# Antibody Fv substitutions at the surface of a WYL domain-containing protein

The binder covers a surface made mostly of β-strands on a WYL domain-containing protein from Bacillota. Exposed tryptophans and aliphatic side chains lie there among many charged residues. The binder is an antibody Fv, and its heavy and light chains are each numbered sequentially.

Target: MKILAEPIEAAVWFKAKEKPWPVKFRYSDREGMLRRVNVDKVISVDEIKTAGIRAFVYRCQSEIDGVMKAYELKYLVSDCRWELYKM

Starting design: VH: QVQLEQSGAEVKKPGSSVKVSCKASGPTFSAYEVSWVRQAPGQGLEWMGRILPYKGTPNYAQKFQGRVTFTADKSTATSYMELRSLKSEDTAVYYCARDDGEGSFSDFEVWGLGTTVTVSS VL: DIVMTQSPLSLPVIPGEPASISCRSSQSSPNEYRNMLLDWYLQKPGQSPQLLIYLVSNRLSGVPDRFSGSGSGTDFTLTISRVEAEDVGVYYCLQNSVGNRFTFGGGTKLEIK

Predicted complex (target, then binder):
């Protein structure tokens, strides 16, 4: 997977007493086209802290263009924003 | 806001094919998936599949696999649905639908007016 | 494939009274997130379908606040707090599944008594 760290718009479910659960997101692909992705599966969620910045990293899989793709979403806790981190 | 303009009504004989067009006005049509949905007279809505028009990669509902082809023409912002080996059961209104692209995360916010296809002997 | 079952098939209502429409998914999923991909549409007589509610409970901008959606697991409900004459038509739920594959419910026809 390549590091993208691209800011995204995401629909997220904040469940009581749990980490936020990403549901859907949009990103711009290499050709500049806007892509809509359902988060089909969350494999794992890891909490990281880098230079004092707390984030949650979601390892995900979705069917994109008929192919199962792995990717990572990152939630930057203090900034309340999401990135398509790796794909 | 995006609008979807569909081709006119068609009357077809069994065994023939039909090709329905769906032209987008507004934002770049190649940025958004287009779905096709049909509705037989007096019946409910049935999803047929979708295509990302700029990439030309369709995803068909299992029921239609092998009989339907989705294509797109980026230069005219038009998507096409072709249904082959028509039967009387294929008599329906055929809609194209897509999201608006404006943050709602809805699936089918924008619909065409529908194209009536009648298959009769 | 998922089957979405709606009830009732027909719902006659007196204007000003509440209405409730049920939609149930045939698949129980341990992944609660997947069941949140549910929309509600209204098809008024002679018109294309129009979106009302997405992601279970989110009203599309411009939809009157008398419409609300709720549900969890496999059971979902569209509620109209006070039915108006313009609300007549057929209501459909839609579930989006893996890879943006969609299944509509069979429809519920709302009628004024």

All structures and binding changes described here are computed, and none is measured in the laboratory.

At the start, heavy CDR-H3 lies against target Lys24, Arg26 and Arg36, and CDR-H2 meets target Glu31 and Met33. The light chain covers target Trp13, Trp21 and Asn38. Each design is compared with the parent sequence, the best one found up to that point.

## Heavy L52G

Introducing heavy L52G lowers the predicted affinity for the target. Leucine at this CDR-H2 position only grazes target Arg35 and Asp65, and glycine makes no stable contact. Heavy Lys74 gains a salt bridge to target Glu31, but heavy Tyr54 loses its hold on that residue, suggesting that the leucine helps position the loop.

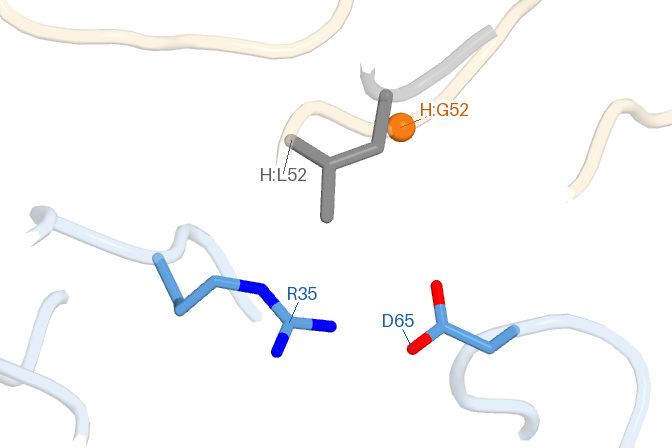
Heavy L52G beside target Arg35 and Asp65, with the old side chain in gray, the new in orange and target residues in blue. Throughout, dashed lines are the polar contacts of just the one model drawn; the text follows the consensus of the predictions, so the two can differ.

## Heavy F105K

With heavy F105K, modelled binding goes down sharply. In CDR-H3, the phenylalanine packs against target Glu9, Ala10, Ala11, Lys24, Phe25 and Arg26, and its backbone hydrogen-bonds to Lys24. The lysine variant cannot be placed reliably on the target. A flexible cation is probably a poor replacement for a flat ring between two basic residues.

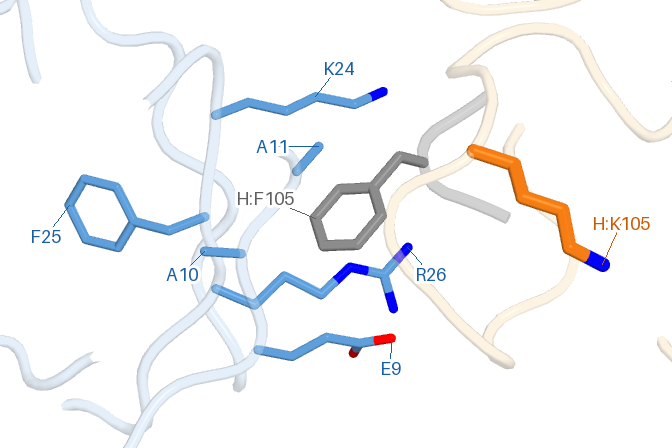
Heavy F105K with target Glu9 to Ala11 and Lys24 to Arg26.

## Light Y33P

The light Y33P variant gains predicted affinity and becomes the parent sequence. Tyrosine and proline both pack against target Trp21 from CDR-L1. Elsewhere, heavy Lys55 reaches target Asp65 and the heavy Gly103 backbone bonds to target Arg26, while light-chain links to target Lys15 and Asn38 lapse. Proline may favor a useful loop shape while preserving the tryptophan contact.

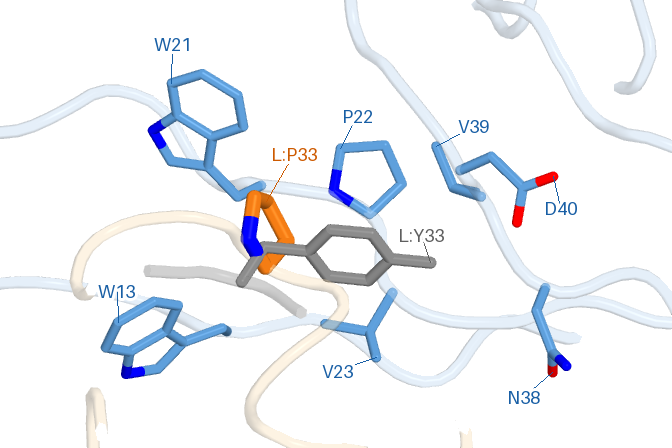
Light Y33P near target Trp13, Trp21 and Val23.

## Light L37S, N96T and G99K

Introduced into the parent sequence, light L37S, N96T and G99K produce a large loss in computed binding. Light Leu37 had packed against target Val23, Lys24 and Asn38, whereas the two CDR-L3 residues made only marginal contacts. No dependable binding orientation emerges. Loss of the leucine's nonpolar bulk is a plausible cause, but the three effects cannot be separated.

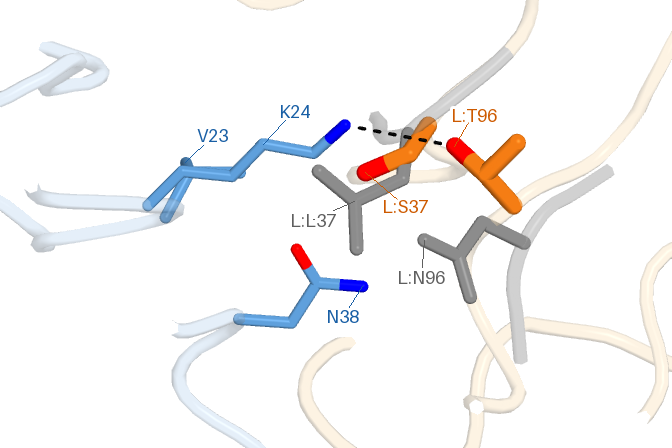
Light L37S and N96T with target Val23, Lys24 and Asn38.

## Heavy E33P

Introducing heavy E33P greatly lowers the expected affinity. Neither residue makes a persistent target contact from this CDR-H1 position. However, target Arg36 loses its salt bridge to heavy Asp107 and its bond to the heavy Ser106 backbone, although heavy Tyr32 now packs against it. Proline may distort the neighboring loops, or the glutamate's charge may help accommodate the arginine.

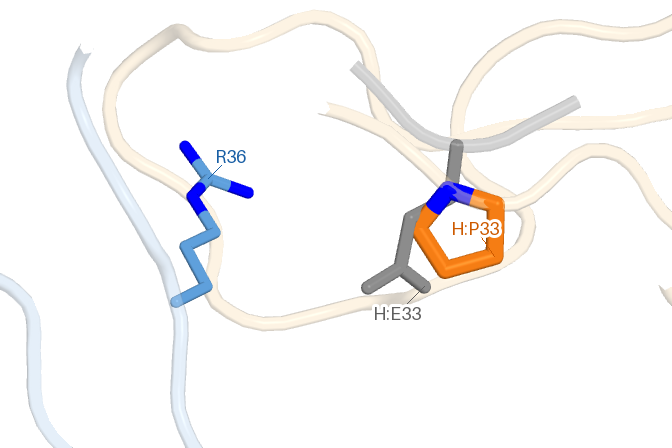
Heavy E33P and target Arg36.

## Heavy F105N and light V98K

For heavy F105N with light V98K, predicted binding falls steeply. Asparagine keeps the backbone bond to target Lys24, but the ring's broad packing shrinks to that residue alone. Light position 98 only brushes target Asp40 before and after. The missing ring is the likelier cause, although it is not tested separately here.

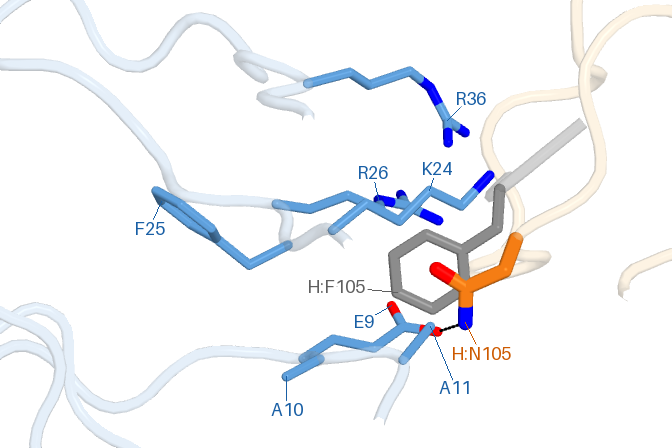
Heavy F105N with target Glu9 to Ala11, Lys24 to Arg26, and Arg36.

## Light P33H and G99Q

The variant carrying light P33H and G99Q loses modelled affinity. Histidine still packs against target Trp21, and glutamine barely reaches target Glu63. The binder shifts, gaining a salt bridge from heavy Asp99 to target Arg26 but losing CDR-H3 backbone bonds to target Arg26 and Arg36. Either substitution could alter how the loops sit.

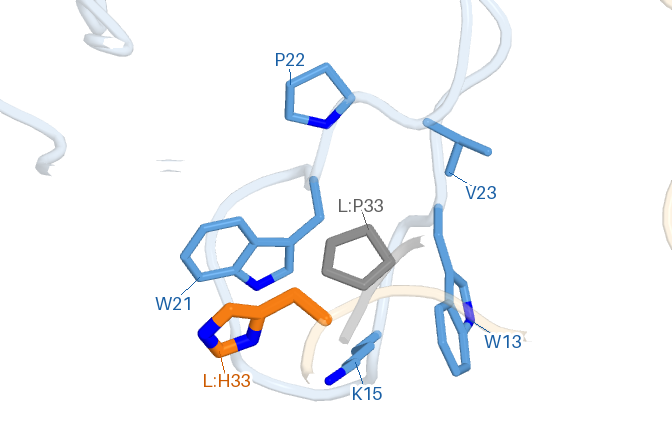
Light P33H near target Trp13, Lys15 and Trp21.

## Heavy Y54M with light P33I and R34K

In the parent sequence, heavy Y54M with light P33I and R34K produces a loss in predicted binding. Methionine retains target Met33 but releases Glu31. Isoleucine adds target Val23 to the Trp21 contact, and lysine forms a salt bridge with target Asp40 in place of arginine's bond to its backbone. These additions apparently fail to offset the losses, which include the salt bridge from heavy Asp107 to target Arg36.

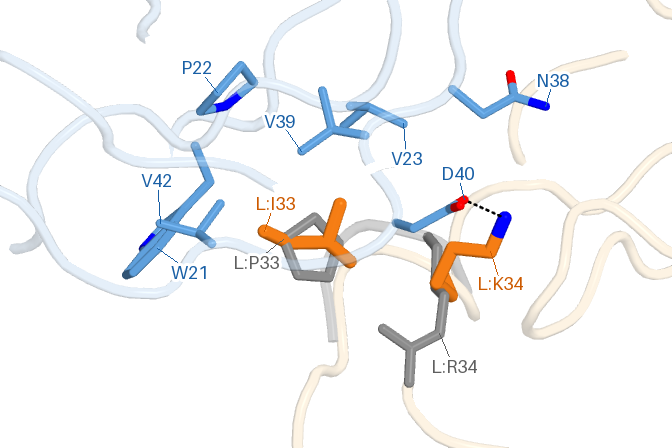
Light P33I and R34K near target Trp21, Val23 and Asp40.

## Light P33Y and R34Q

Introducing light P33Y and R34Q lowers the computed affinity. The restored tyrosine packs against target Trp13, Lys15 and Trp21 and hydrogen-bonds to Glu18. Glutamine largely gives up the arginine's hold on target Asp40. Broader contact at light position 33 does not rescue the pair, consistent with proline contributing through loop shape.

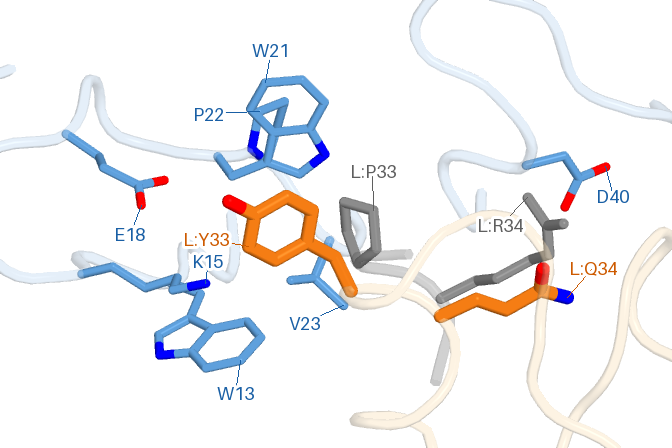
Light P33Y and R34Q near target Trp13, Lys15, Glu18, Trp21 and Asp40.

## Heavy Y54I and light M36L

With heavy Y54I and light M36L, expected binding goes down. Leucine preserves methionine's packing against target Trp13. Isoleucine keeps target Met33 but loses Glu31, and heavy Asp107 again parts from target Arg36. The resemblance to the Y54M design suggests that heavy position 54 benefits from a long side chain with a polar end.

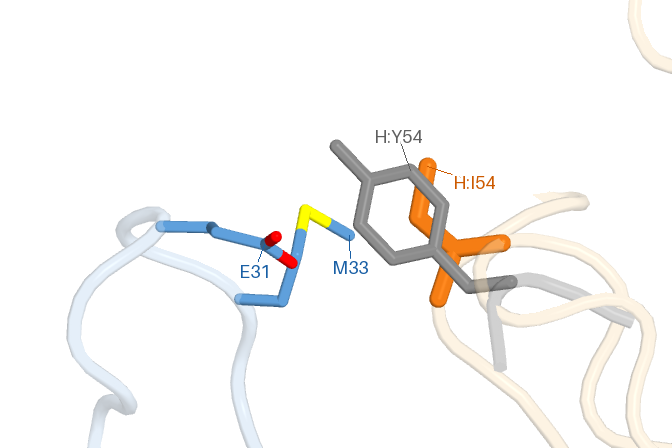
Heavy Y54I with target Glu31 and Met33.

## Heavy L52P and T57S with light P33M

The variant combining heavy L52P, heavy T57S and light P33M loses much of its predicted affinity. Both CDR-H2 positions disengage, ending the threonine's packing against target Asp65, and heavy Lys55 also leaves that residue. Methionine extends the Trp21 contact to target Trp13 and Lys15. A disturbed CDR-H2 or removal of the light-chain proline could account for the decline.

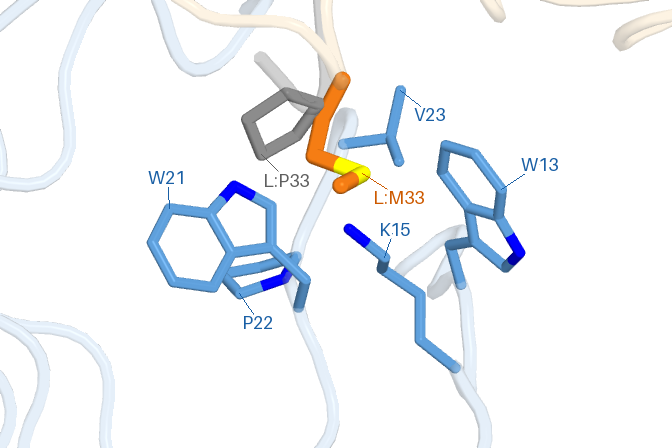
Light P33M near target Trp13, Lys15 and Trp21.

## Light R34Y and N100I

Introduced together, light R34Y and N100I produce a loss in modelled binding. Position 34 moves from target Asp40 to Trp13. In CDR-L3, isoleucine packs against target Glu63 but cannot reproduce asparagine's side-chain hydrogen bonding to target Asn38. The binder changes position, and new backbone bonds from light Gly99 apparently do not compensate.

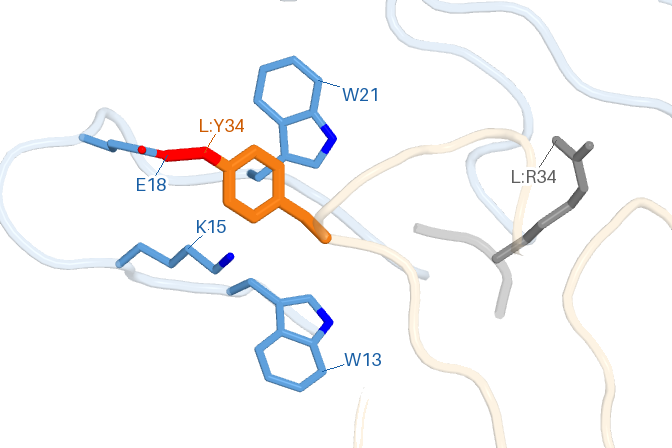
Light R34Y near target Trp13, Lys15, Glu18 and Trp21, with the old binder superimposed on the new pose.

## Heavy S106W and light P33M

Introducing heavy S106W and light P33M sharply lowers the predicted affinity. Tryptophan keeps serine's backbone bond to target Arg36, and methionine keeps proline's packing against target Trp21. The contacts do not explain this result, though a bulky indole may fit poorly within CDR-H3.

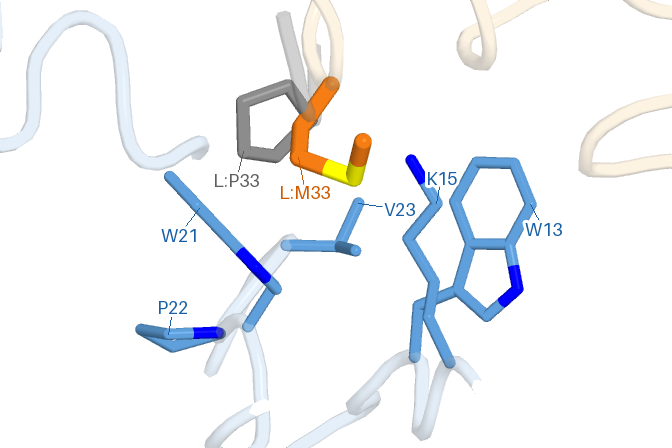
Light P33M with target Trp13, Lys15 and Trp21 to Val23.

## Heavy S104Q and F105P

For heavy S104Q with F105P, computed binding declines. Both positions retain their backbone bonds, to target Arg36 and Lys24 respectively. Proline packs only against Lys24, however, and the salt bridge from heavy Asp107 to target Arg36 disappears. Backbone bonding seems insufficient to replace the aromatic ring's coverage.

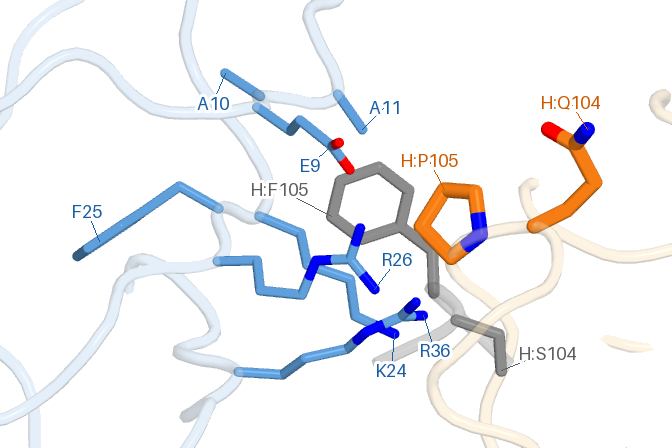
Heavy F105P and S104Q with target Glu9 to Ala11, Lys24 to Arg26, and Arg36.

## Heavy K55Y and light V98P

The variant with heavy K55Y and light V98P gains predicted affinity, and both substitutions enter the parent sequence. Lysine had paired with target Glu31 and touched Asp65, but lay close to the like-charged Arg35. Tyrosine packs against that arginine and hydrogen-bonds to target Asp29. Light position 98 stays peripheral, while light Asn96 regains its bond to target Asn38. Relief of charge repulsion is plausible, but the proline may also contribute.

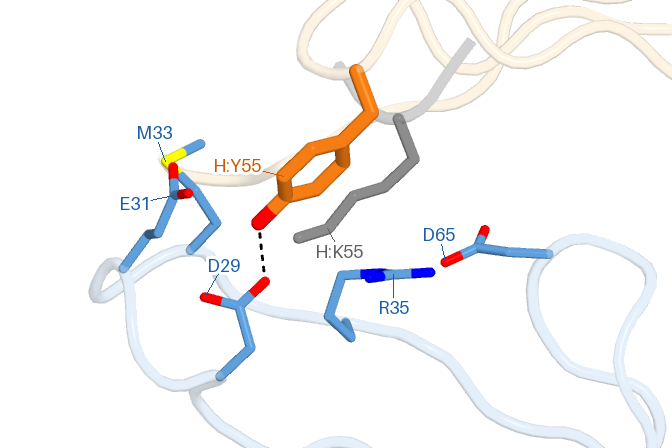
Heavy K55Y with target Asp29, Glu31, Met33, Arg35 and Asp65.

## Heavy Y54R and S106G with light R34P

Introduced into the new parent sequence, heavy Y54R, heavy S106G and light R34P produce a gain in modelled binding, and all are retained. Like tyrosine, the new arginine spans target Glu31 and Met33, but it hydrogen-bonds to the Glu31 backbone. Glycine gives up serine's backbone bond to target Arg36, which gains a salt bridge from heavy Glu33. Light position 34, by now only weakly engaged, packs as proline against target Trp13 and Trp21. Proline rings suit aromatic faces, although no single substitution can be credited.

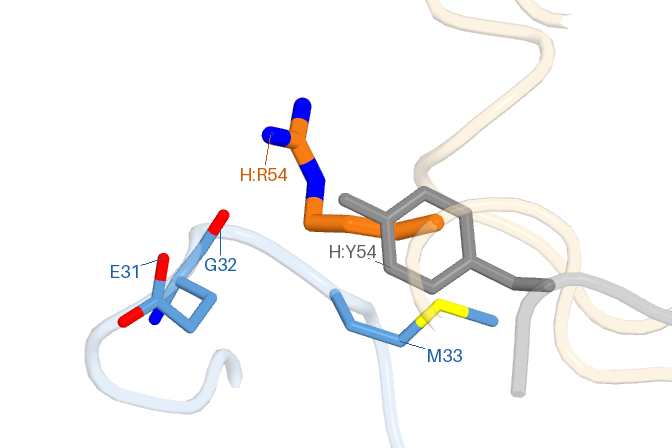
Heavy Y54R with target Glu31, Gly32 and Met33.

## Heavy F105A and light L37S

Introducing heavy F105A and light L37S greatly lowers the expected affinity. Alanine keeps only the backbone bond to target Lys24. Serine hydrogen-bonds to and packs against that lysine but abandons target Val23 and Asn38, and light Asn96 and Asn100 lose their bonds to Asn38. Shrinking both hydrophobic side chains probably leaves the center of the interface poorly filled.

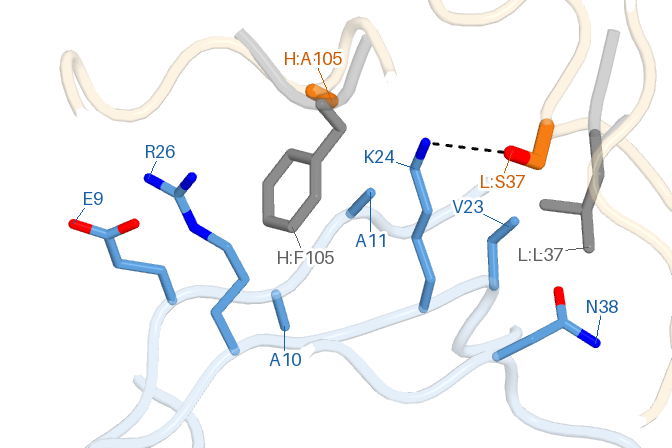
Heavy F105A and light L37S near target Ala11, Val23, Lys24, Arg26 and Asn38.

## Final design and the target's preferences

The best design overall carries heavy Y54R, K55Y and S106G with light Y33P, R34P and V98P. Its predicted binding far exceeds that of the starting design, and its interface is modelled with confidence.

Final design: VH: QVQLEQSGAEVKKPGSSVKVSCKASGPTFSAYEVSWVRQAPGQGLEWMGRILPRYGTPNYAQKFQGRVTFTADKSTATSYMELRSLKSEDTAVYYCARDDGEGSFGDFEVWGLGTTVTVSS VL: DIVMTQSPLSLPVIPGEPASISCRSSQSSPNEPPNMLLDWYLQKPGQSPQLLIYLVSNRLSGVPDRFSGSGSGTDFTLTISRVEAEDVGVYYCLQNSPGNRFTFGGGTKLEIK

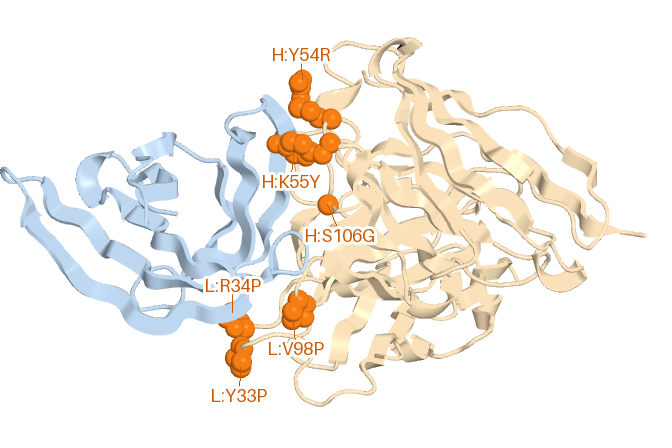
The final complex, with the target in pale blue, the binder in pale orange and side chains that differ from the start as orange spheres.

The predictions favor a hydrophobic center, with the ring of heavy Phe105 across target Glu9 to Ala11 and Lys24 to Arg26, and light Leu37 against target Val23, Lys24 and Asn38. Around it, acidic heavy Glu33, Asp99 and Asp107 pair with target Lys24, Arg26 and Arg36. The amides of light Asn96 and Asn100 hydrogen-bond to target Asn38, and light Arg101 pairs with target Glu63.

At the edges, the models prefer proline at light position 33. Light Pro34 against the target tryptophans, a long hydrogen-bonding residue at heavy 54 and an uncharged aromatic at heavy 55 are also favored, though only in combination with other substitutions.

The predictions argue against replacing heavy Phe105, and against glycine at heavy 52 or proline at heavy 33, where even residues with little direct contact matter. Evidence from combined substitutions also discourages serine at light 37, purely nonpolar residues at heavy 54 or light 100, and a bulky side chain at heavy 106.